Target, a DUF2849 domain-containing protein from Mycobacteriaceae: MSAHRIDGQLYAIANAGWKHNFRDGAEAQVVYAGKTTPMRGELISDPASVGELAHRCAESYGVKRAQTMLGLKFREPRMPTVEEFADAAAREKIAAIRFTAVH

Starting binder, a nanobody: DVQLVESGGGLVQPGGSLRLSCAYSGSSFRLFAVDWYRQAPGKERELVAGIEIAGGNRADSTNYADSVKGRFTISRDSAKNTVYLQMNSLKPEDTAVYYCNAFFGSRRSAILYWGQGTQVTVSS

This is the structural model for those sequences.
């Protein structure tokens, strides 16, 4: 699992079995700087949406680091397209969790 | 009832080593993953290393930033409820506050816990 912040939003990306805990949304807490913030975690499993998120993360890391940070192996020594990330997400059943604050 | 305690930071000369510890406790939550991040002054927080805890008899999965690969090693001692970051061949550019980020889960609840941070300073 890896935590990513994109445009001020917190995400987790992984293919481990824990993702099913968020299938219908789940309570979460983020504990940071001694402060506990209640949140809701929502599953993003649509391959196109996961592919777009993974591509944005990969651009921020660069082609070499992205493989390590996302746990993916690229077929070519170049940045994959969004569509290639989406295909990999579908094939490997990769998902993301979006964490949003609860009022 | 989950707690996370970081330790092991300090001042070290270039080429030296430090071992950071991320110790956790909490009886009702399972540890799924630990990531180490670092943040130098005026810079964005960056991922350094991560470990995903495998279930059953599968091996844990690890990953590293290119800047630390070959020098840093993330590992876990489940008997001590601790994840380690062994940092060897330290360089001045490794100077930062290091944060342990742990992901815990139970049946329908989760905790993403950030440690308070531990300062690592590499200076001659």
């Amino acid at each position: 699992m890896s935590a990513h912040r994109i445009d001020g939003q917190l995400y987790a990306i992984a293919n481990a079995g824990w993702k099913h805990n968020f299938r219908d949304g789940a309570e979460a807490q983020v504990v940071y700087a001694g402060k506990t913030t209640p949140m809701r975690g929502e599953l993003i499993s649509d391959p196109a949406s996961v592919g777009e998120l993974a591509h944005r993360c990969a651009e921020s890391y660069g082609v070499k680091r992205a493989q390590t940070m996302l746990g993916l192996k690229f077929r070519e020594p170049r940045m994959p397209t969004v569509e290639e990330f989406a295909d990999a997400a579908a094939r490997e059943k990769i998902a993301a969790i979006r964490f949003t604050a609860v009022h | 009832d989950v707690q996370l305690v970081e330790s092991g930071g300090g001042l070290v000369q270039p080429g030296g080593s430090l071992r950071l510890s991320c110790a956790y406790s909490g009886s009702s939550f399972r540890l799924f993953a630990v990531d180490w991040y670092r943040q130098a002054p005026g810079k964005e927080r960056e991922l350094v290393a991560g470990i995903e805890i495998a279930g059953g008899n599968r091996a844990d999965s690890t990953n590293y930033a290119d800047s630390v690969k070959g020098r840093f090693t993330i590992s876990r001692d489940s008997a001590k409820n601790t994840v380690y970051l062994q940092m060897n061949s330290l360089k001045p550019e490794d100077t930062a506050v290091y944060y342990c980020n742990a992901f815990f889960g139970s049946r329908r609840s989760a905790i993403l816990y950030w440690g308070q941070g531990t300062q690592v300073t590499v200076s001659s």

Numbering is sequential along each chain. The binder's CDR3 and adjoining Trp114 pair backbone to backbone with a target strand at Glu27, Gln29 and Val31. Nearby, binder Phe103 lies against target Met1, Trp18, Phe22 and Phe99, while binder Glu52 and Tyr37 hydrogen-bond to the target's N-terminal backbone.

All structures and binding effects here are computed rather than measured. Each step mutates the parent sequence, the best design so far, and only a predicted improvement is carried forward.

Step 1. Binder Asp35 grazes target Met1, Ser2 and Ala3, and binder Ile111 rests on target Gln29. I'm considering ordering D35Y with I111Y. Does it bind better or worse than the parent sequence?

Result: Worse; predicted binding drops. The variant has no reliable pose, so its contacts cannot explain why.

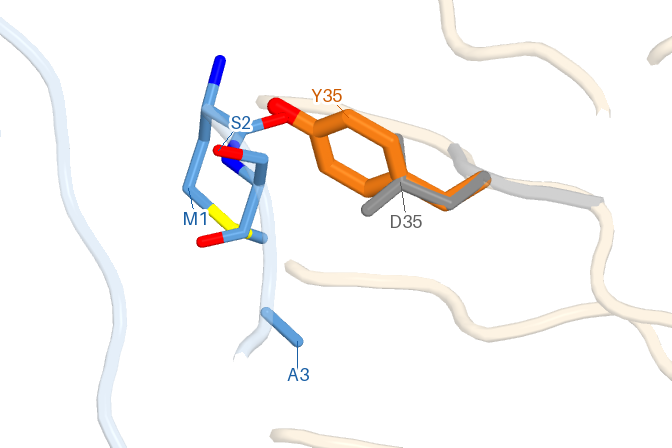
D35Y laid onto the parent's pose near target Met1, Ser2 and Ala3, with the old side chain gray, the new orange and the target blue. The close-ups each come from a single predicted structure, whose polar contacts are dashed; the text follows the consensus of the predictions, so the two can differ.

Step 2. Binder Arg108 skims target Asp24 through Glu27, and binder Ile111 meets target Gln29. Is the R108Y, I111V variant a poorer binder?

Result: Yes, it is predicted to be poorer. No dependable structure shows whether the lost charge or the shorter side chain matters.

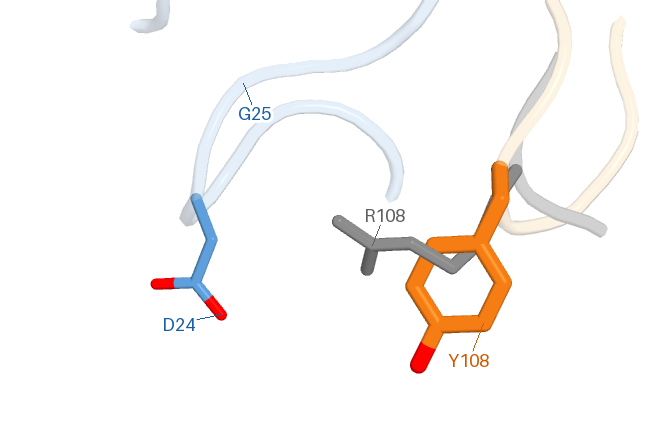
R108Y laid onto the parent's pose near target Asp24 and Gly25.

Step 3. Say we engineer R108W, beside the target's Asp24 loop, and Y113L, where the binder's ring lies on target Val31. Gain, loss or no real change?

Result: A large predicted loss. The binder's placement is uncertain, and neither mutation can be singled out.

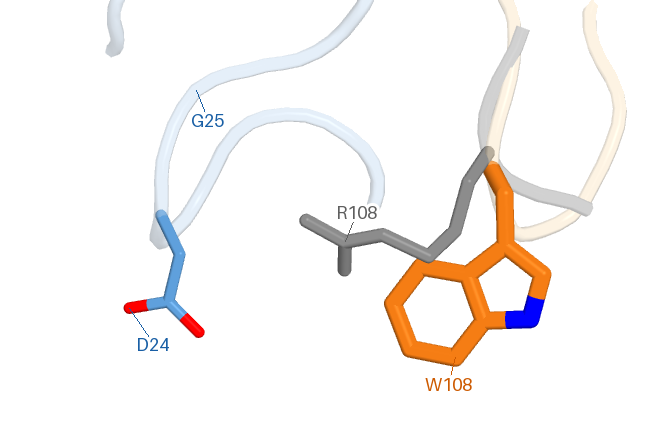
R108W laid onto the parent's pose near target Asp24 and Gly25.

Step 4. Binder Arg107 brushes target Asn21, and binder Tyr113 covers target Val31. Does R107A with Y113R leave binding better or worse?

Result: Far worse, by prediction, with no settled pose. A charged arginine may be a poor partner for the nonpolar valine.

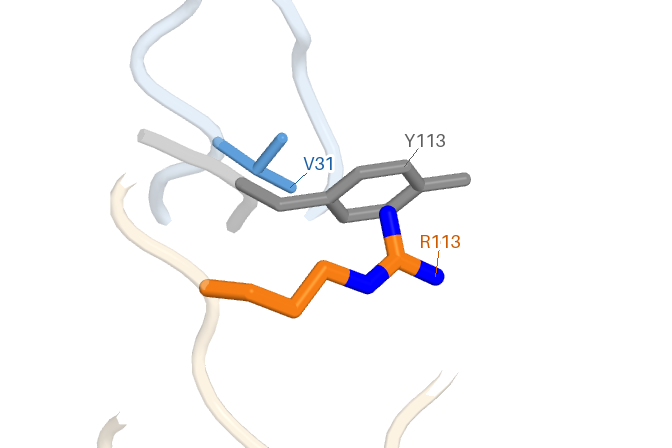
Y113R beside target Val31.

Step 5. Binder Ala110 nestles against target Phe22 and Ala28 and pairs with the backbone of target Glu27 and Gln29. Does A110S, together with D35E beside the target's N-terminus, damage binding?

Result: It does; modelled binding suffers. No trustworthy pose emerges, but a hydroxyl may be unwelcome in alanine's nonpolar niche.

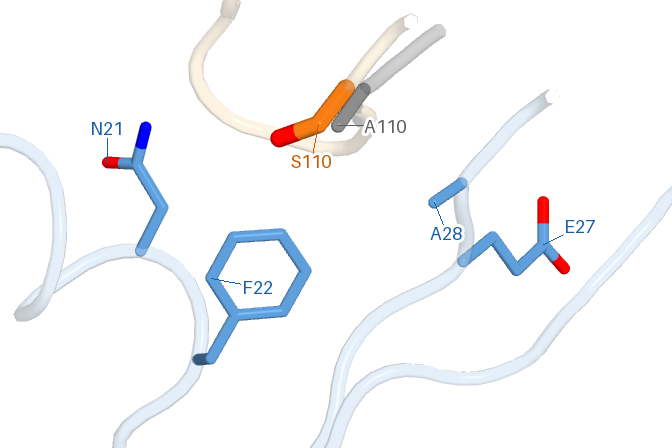
A110S with target Asn21, Phe22, Glu27 and Ala28.

Step 6. Binder Asn101 just reaches target Ala3, while binder Ala110 contacts target Phe22 and Ala28. Which way do N101H and A110G shift affinity?

Result: Downward; predicted affinity drops. The pose is unresolved, though glycine could cost both methyl packing and strand rigidity.

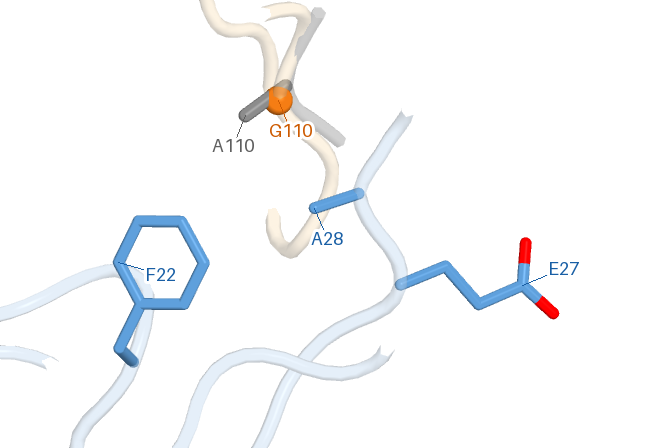
A110G with target Phe22, Glu27 and Ala28.

Step 7. I might order A110M with Y113N, changing the residues that face target Phe22, Ala28 and Val31. Does it bind better or worse?

Result: Far worse; expected binding drops sharply. Methionine may be too large and asparagine too polar, but there is no firm pose to check.

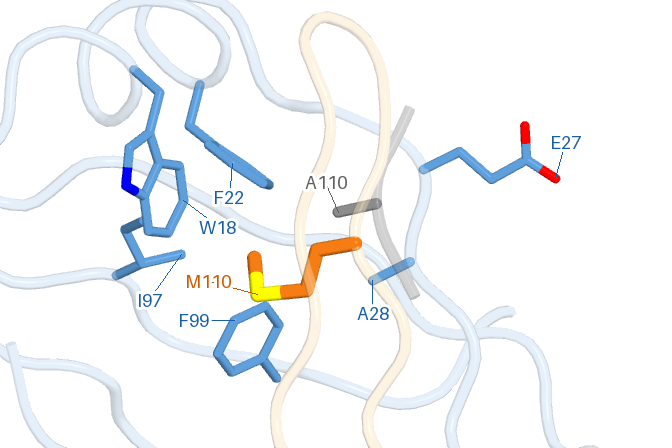
A110M with target Trp18, Phe22, Glu27, Ala28, Ile97 and Phe99.

Step 8. Binder Ile111 and Tyr113 lie on target Gln29 and Val31, respectively. Is the I111L, Y113R variant a poorer binder?

Result: Yes, far poorer in the prediction, and without a reliable pose. Both variants containing Y113R fare very badly, which casts suspicion on arginine without isolating it.

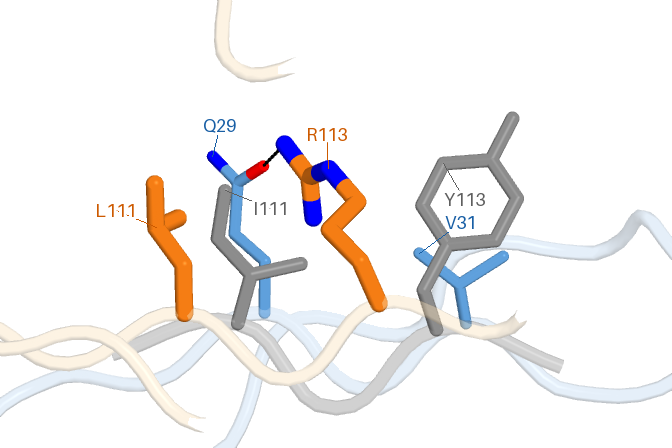
Y113R and I111L beside target Gln29 and Val31.

Step 9. Say we introduce R107P, at a light contact with target Asn21, and A110L, against target Phe22 and Ala28. Gain, loss or no real change?

Result: A computed loss, with no clear placement. Proline may constrain the loop, or leucine may crowd the paired strands.

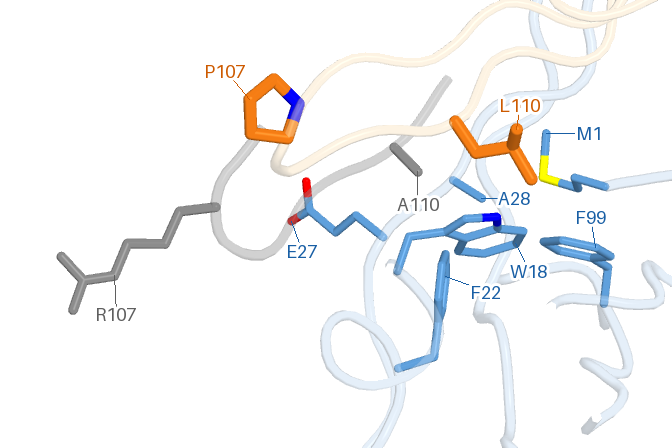
A110L and R107P with target Met1, Trp18, Phe22, Glu27, Ala28 and Phe99.

Step 10. Binder Phe32, in CDR1, leans on target Trp18, and binder Tyr113 on target Val31. Do F32Y and Y113L leave binding better or worse?

Result: Worse, as modelled. The complex is too uncertain to reveal a cause.

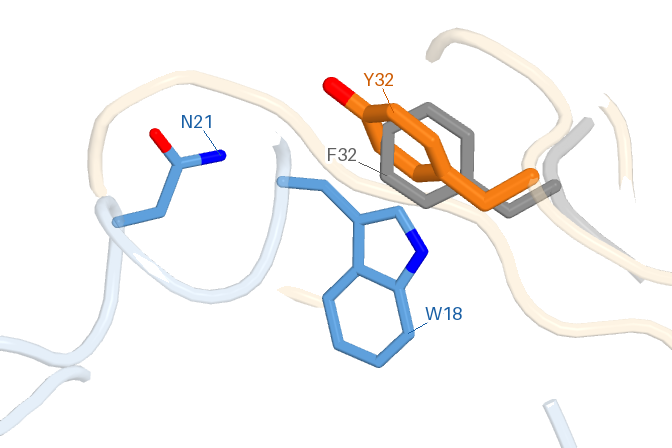
F32Y beside target Trp18 and Asn21.

Step 11. Binder Leu112 contacts target Leu10 and Val30 and pairs with the backbone of target Gln29 and Val31. Does L112F, with R108L beside the target's Asp24 loop, damage binding?

Result: It does; predicted binding suffers. No convincing pose results, and one possibility is that the rigid ring fits poorly in leucine's space.

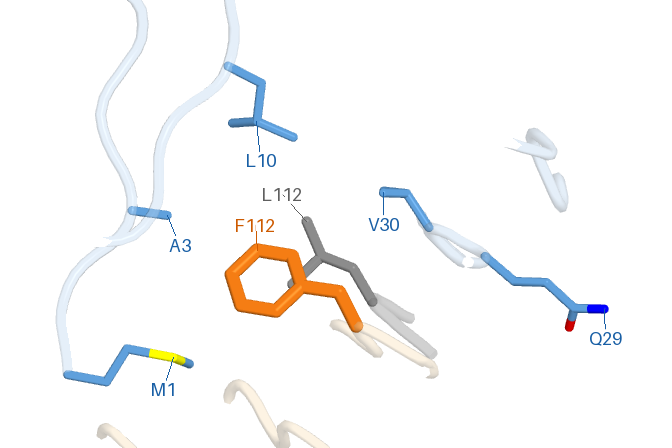
L112F with target Met1, Ala3, Leu10, Gln29 and Val30.

Step 12. Binder Ser106 grazes target Asn21, and binder Tyr113 rests on target Val31. Which way do S106P and Y113L shift affinity?

Result: Downward; affinity is expected to drop. Proline might distort CDR3, although no dependable pose supports that guess.

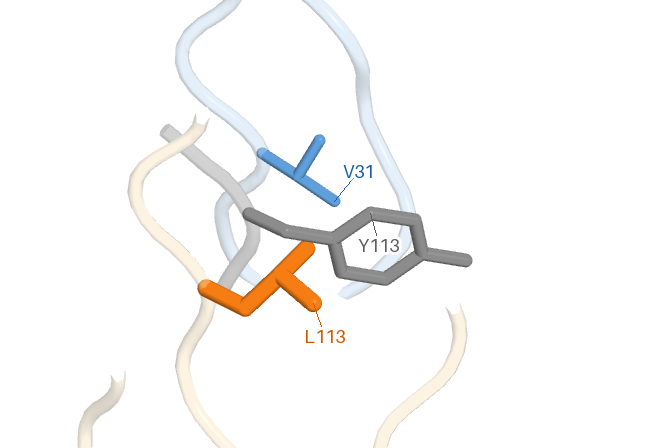
Y113L beside target Val31.

Step 13. I'm weighing D35L, at the edge of target Met1 through Ala3, with I111T, on target Gln29. Does this variant bind better or worse?

Result: Worse; computed binding drops. Its contacts are uncertain and leave the loss unexplained.

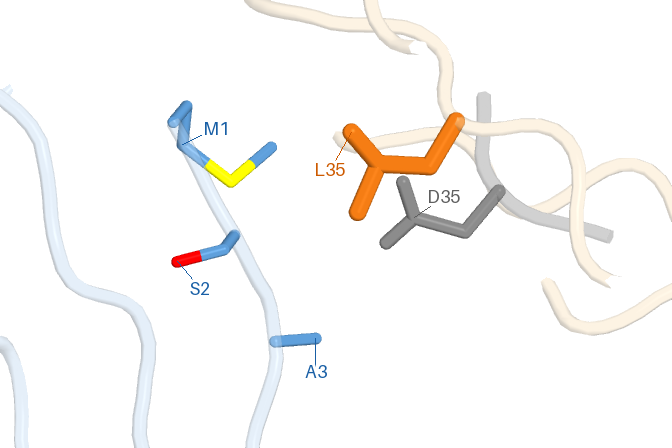
D35L near target Met1, Ser2 and Ala3.

Step 14. Binder Arg108 skims target Asp24 through Glu27, and binder Leu112 meets target Leu10 and Val30. Is the R108G, L112I variant a poorer binder?

Result: No, it is predicted to be about equivalent, so the parent sequence stays. Binder Gly108 forms a backbone hydrogen bond with target Glu27, and binder Ile112 keeps the strand pairing while touching target Val30 and Phe99. These may offset the lost contacts of binder Tyr37 and Ile111.

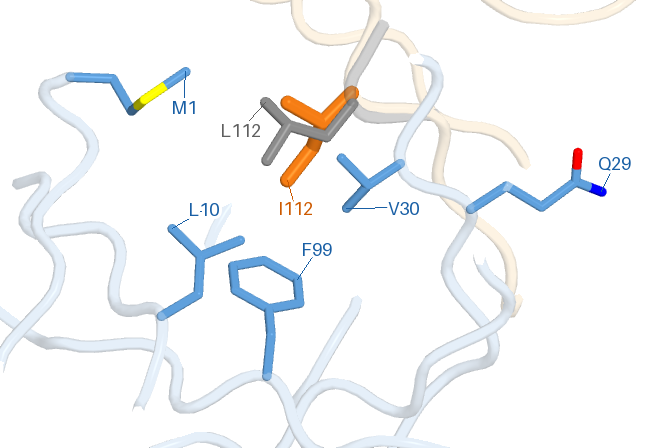
L112I with target Met1, Leu10, Gln29, Val30 and Phe99.

Step 15. Binder Phe32 lies on target Trp18, and binder Ser109 brushes target Glu27. Say we engineer F32W and S109K. Gain, loss or no real change?

Result: A predicted gain, and this becomes the parent sequence. Binder Trp32 spans target Trp18, Asn21 and Phe22, while binder Lys109 lies along target Glu27 and Gln29. The framework also picks up contacts with target Arg65 and Thr68. The broader ring probably covers more helix, and lysine suits an acidic neighbor, so either could contribute.

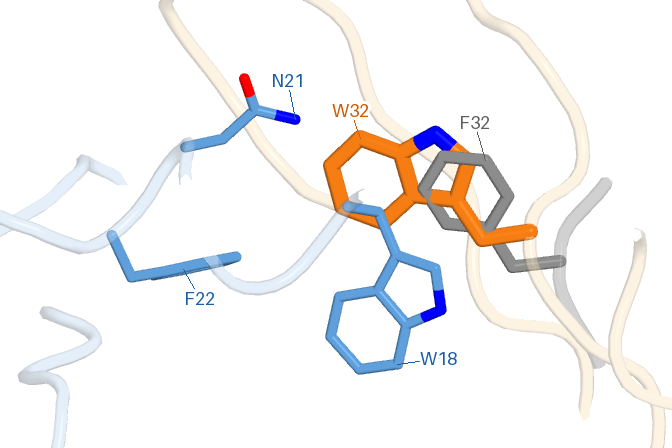
F32W with target Trp18, Asn21 and Phe22.

Step 16. Binder Glu52, in CDR2, touches target Met1 and hydrogen-bonds to its backbone. Binder Phe103 contacts target Met1, Trp18, Phe22 and Phe99. Do E52D and F103W leave binding better or worse?

Result: Worse, by prediction. Binder Asp52 keeps the hydrogen bond and adds target Ala16. Binder Trp103 reaches target Ala12 but loses target Trp18 and Phe22, and binder Leu112 leaves target Leu10. The larger ring may sit awkwardly, though the shorter acid could also matter.

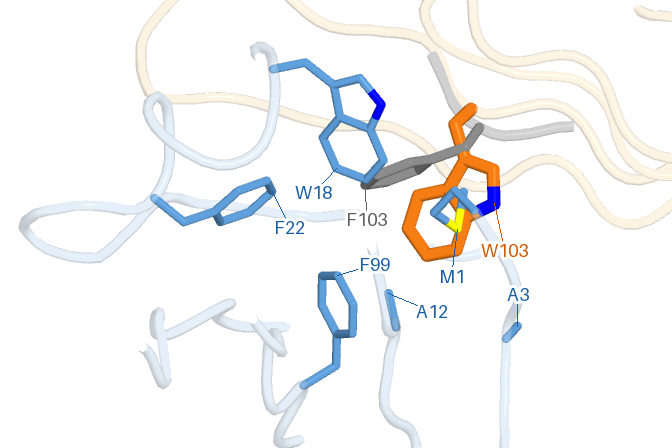
F103W with target Met1, Ala3, Ala12, Trp18, Phe22 and Phe99.

Step 17. Binder Ser106 lightly meets target Asn21, and binder Tyr113 covers target Val31. Do S106N and Y113L damage binding?

Result: They don't; predicted binding is about stable, and the parent sequence is kept. Both new residues preserve the old contacts, while binder Glu52 shifts its hydrogen bonding from target Met1 to Asn15 and Ala16. Leucine can apparently cover the valine, so earlier losses with Y113L may reflect its companion mutations or the earlier parent.

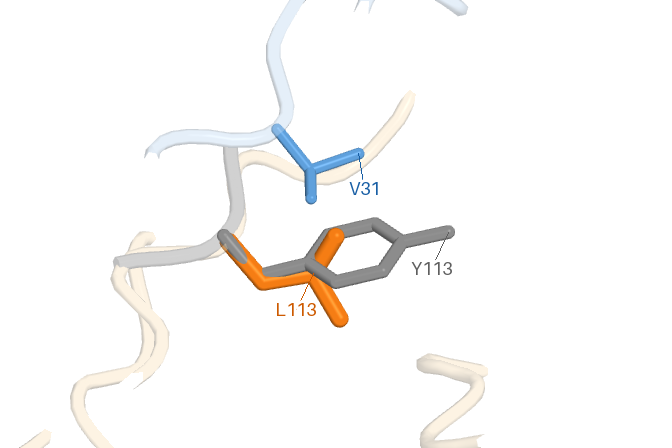
Y113L beside target Val31.

Step 18. Binder Ile53, in CDR2, has no lasting target contact, while binder Phe103 sits among target Met1, Trp18, Phe22 and Phe99. Which way do I53V and F103L shift affinity?

Result: Upward; predicted affinity rises, and both join the parent sequence. Binder Leu103 retains only target Met1 and Trp18. A few other contacts lapse, but binder Asp35, Glu52 and Arg107 gain contacts with target Met1, Ala14 and Arg23, respectively. A smaller side chain may let its neighbors settle, though neither mutation is tested alone.

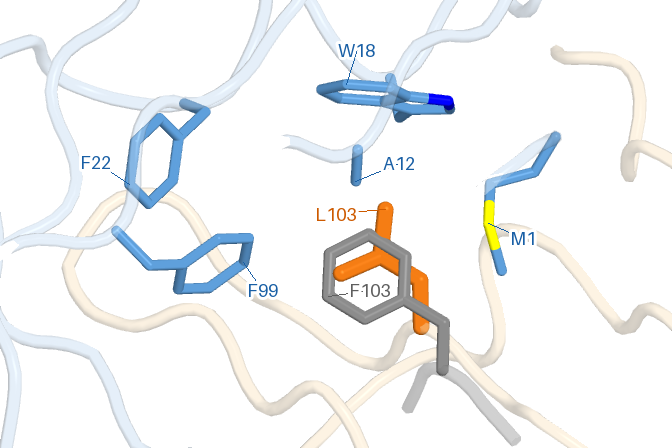
F103L with target Met1, Ala12, Trp18, Phe22 and Phe99.

Step 19. Binder Ala54 makes no persistent target contact, and binder Ser106 grazes target Asn21 and Phe22. If I order A54Q with S106R, does it bind better or worse?

Result: Better; modelled binding improves, and both mutations are kept. Binder Gln54 only brushes target Ala16 and Gly17, and binder Arg106 has no steady partner. Any benefit may be indirect: binder Trp32 regains target Asn21, and binder Glu52 hydrogen-bonds to target Asn15, although binder Arg107 and Lys109 each lose a hydrogen bond.

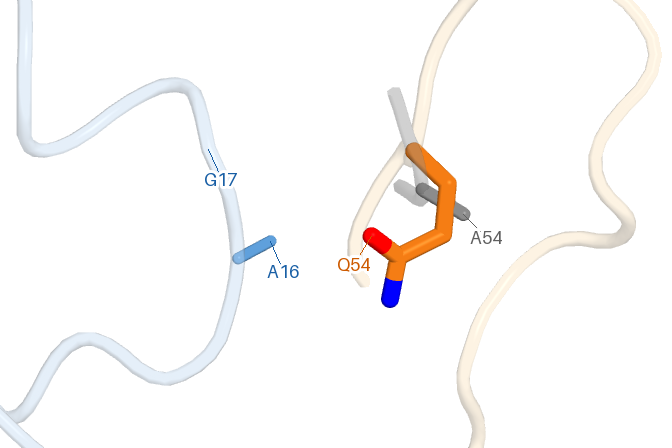
A54Q near target Ala16 and Gly17.

The best design carries F32W, I53V, A54Q, F103L, S106R and S109K. It has a confidently modelled interface and is predicted to bind far better than the start.

Its sequence: DVQLVESGGGLVQPGGSLRLSCAYSGSSFRLWAVDWYRQAPGKERELVAGIEVQGGNRADSTNYADSVKGRFTISRDSAKNTVYLQMNSLKPEDTAVYYCNALFGRRRKAILYWGQGTQVTVSS

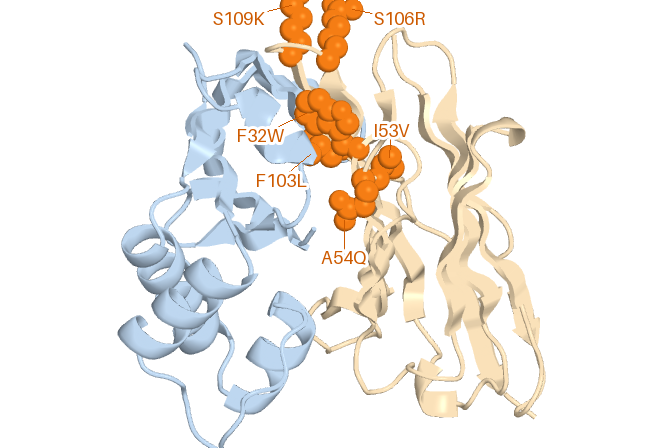
The final complex, with the target pale blue, the binder pale orange and the side chains changed from the start as orange spheres.

The predictions favor a binder whose residues 110, 112 and 114 pair with the target strand from Glu27 to Val31. Along that stretch they favor alanine at 110, leucine or isoleucine at 112, and a side chain at 113 that can cover a valine: tyrosine or, in an improved parent, leucine. Around target Met1, Trp18 and Phe22, they favor a broad aromatic at binder position 32 and a moderate hydrophobe at 103, with Lys109 facing target Glu27, though each arrives as half of a pair. Binder Asp35, Tyr37 and Glu52 hydrogen-bond to the target's N-terminal backbone, and framework Glu44 forms a salt bridge with target Arg65.

The predictions argue against replacing binder Ala110, placing arginine or asparagine at 113, or adding bulk at 103 or 112. Variants altering binder Asp35 or Ile111 also consistently fare worse. All these cautions rest on paired mutations.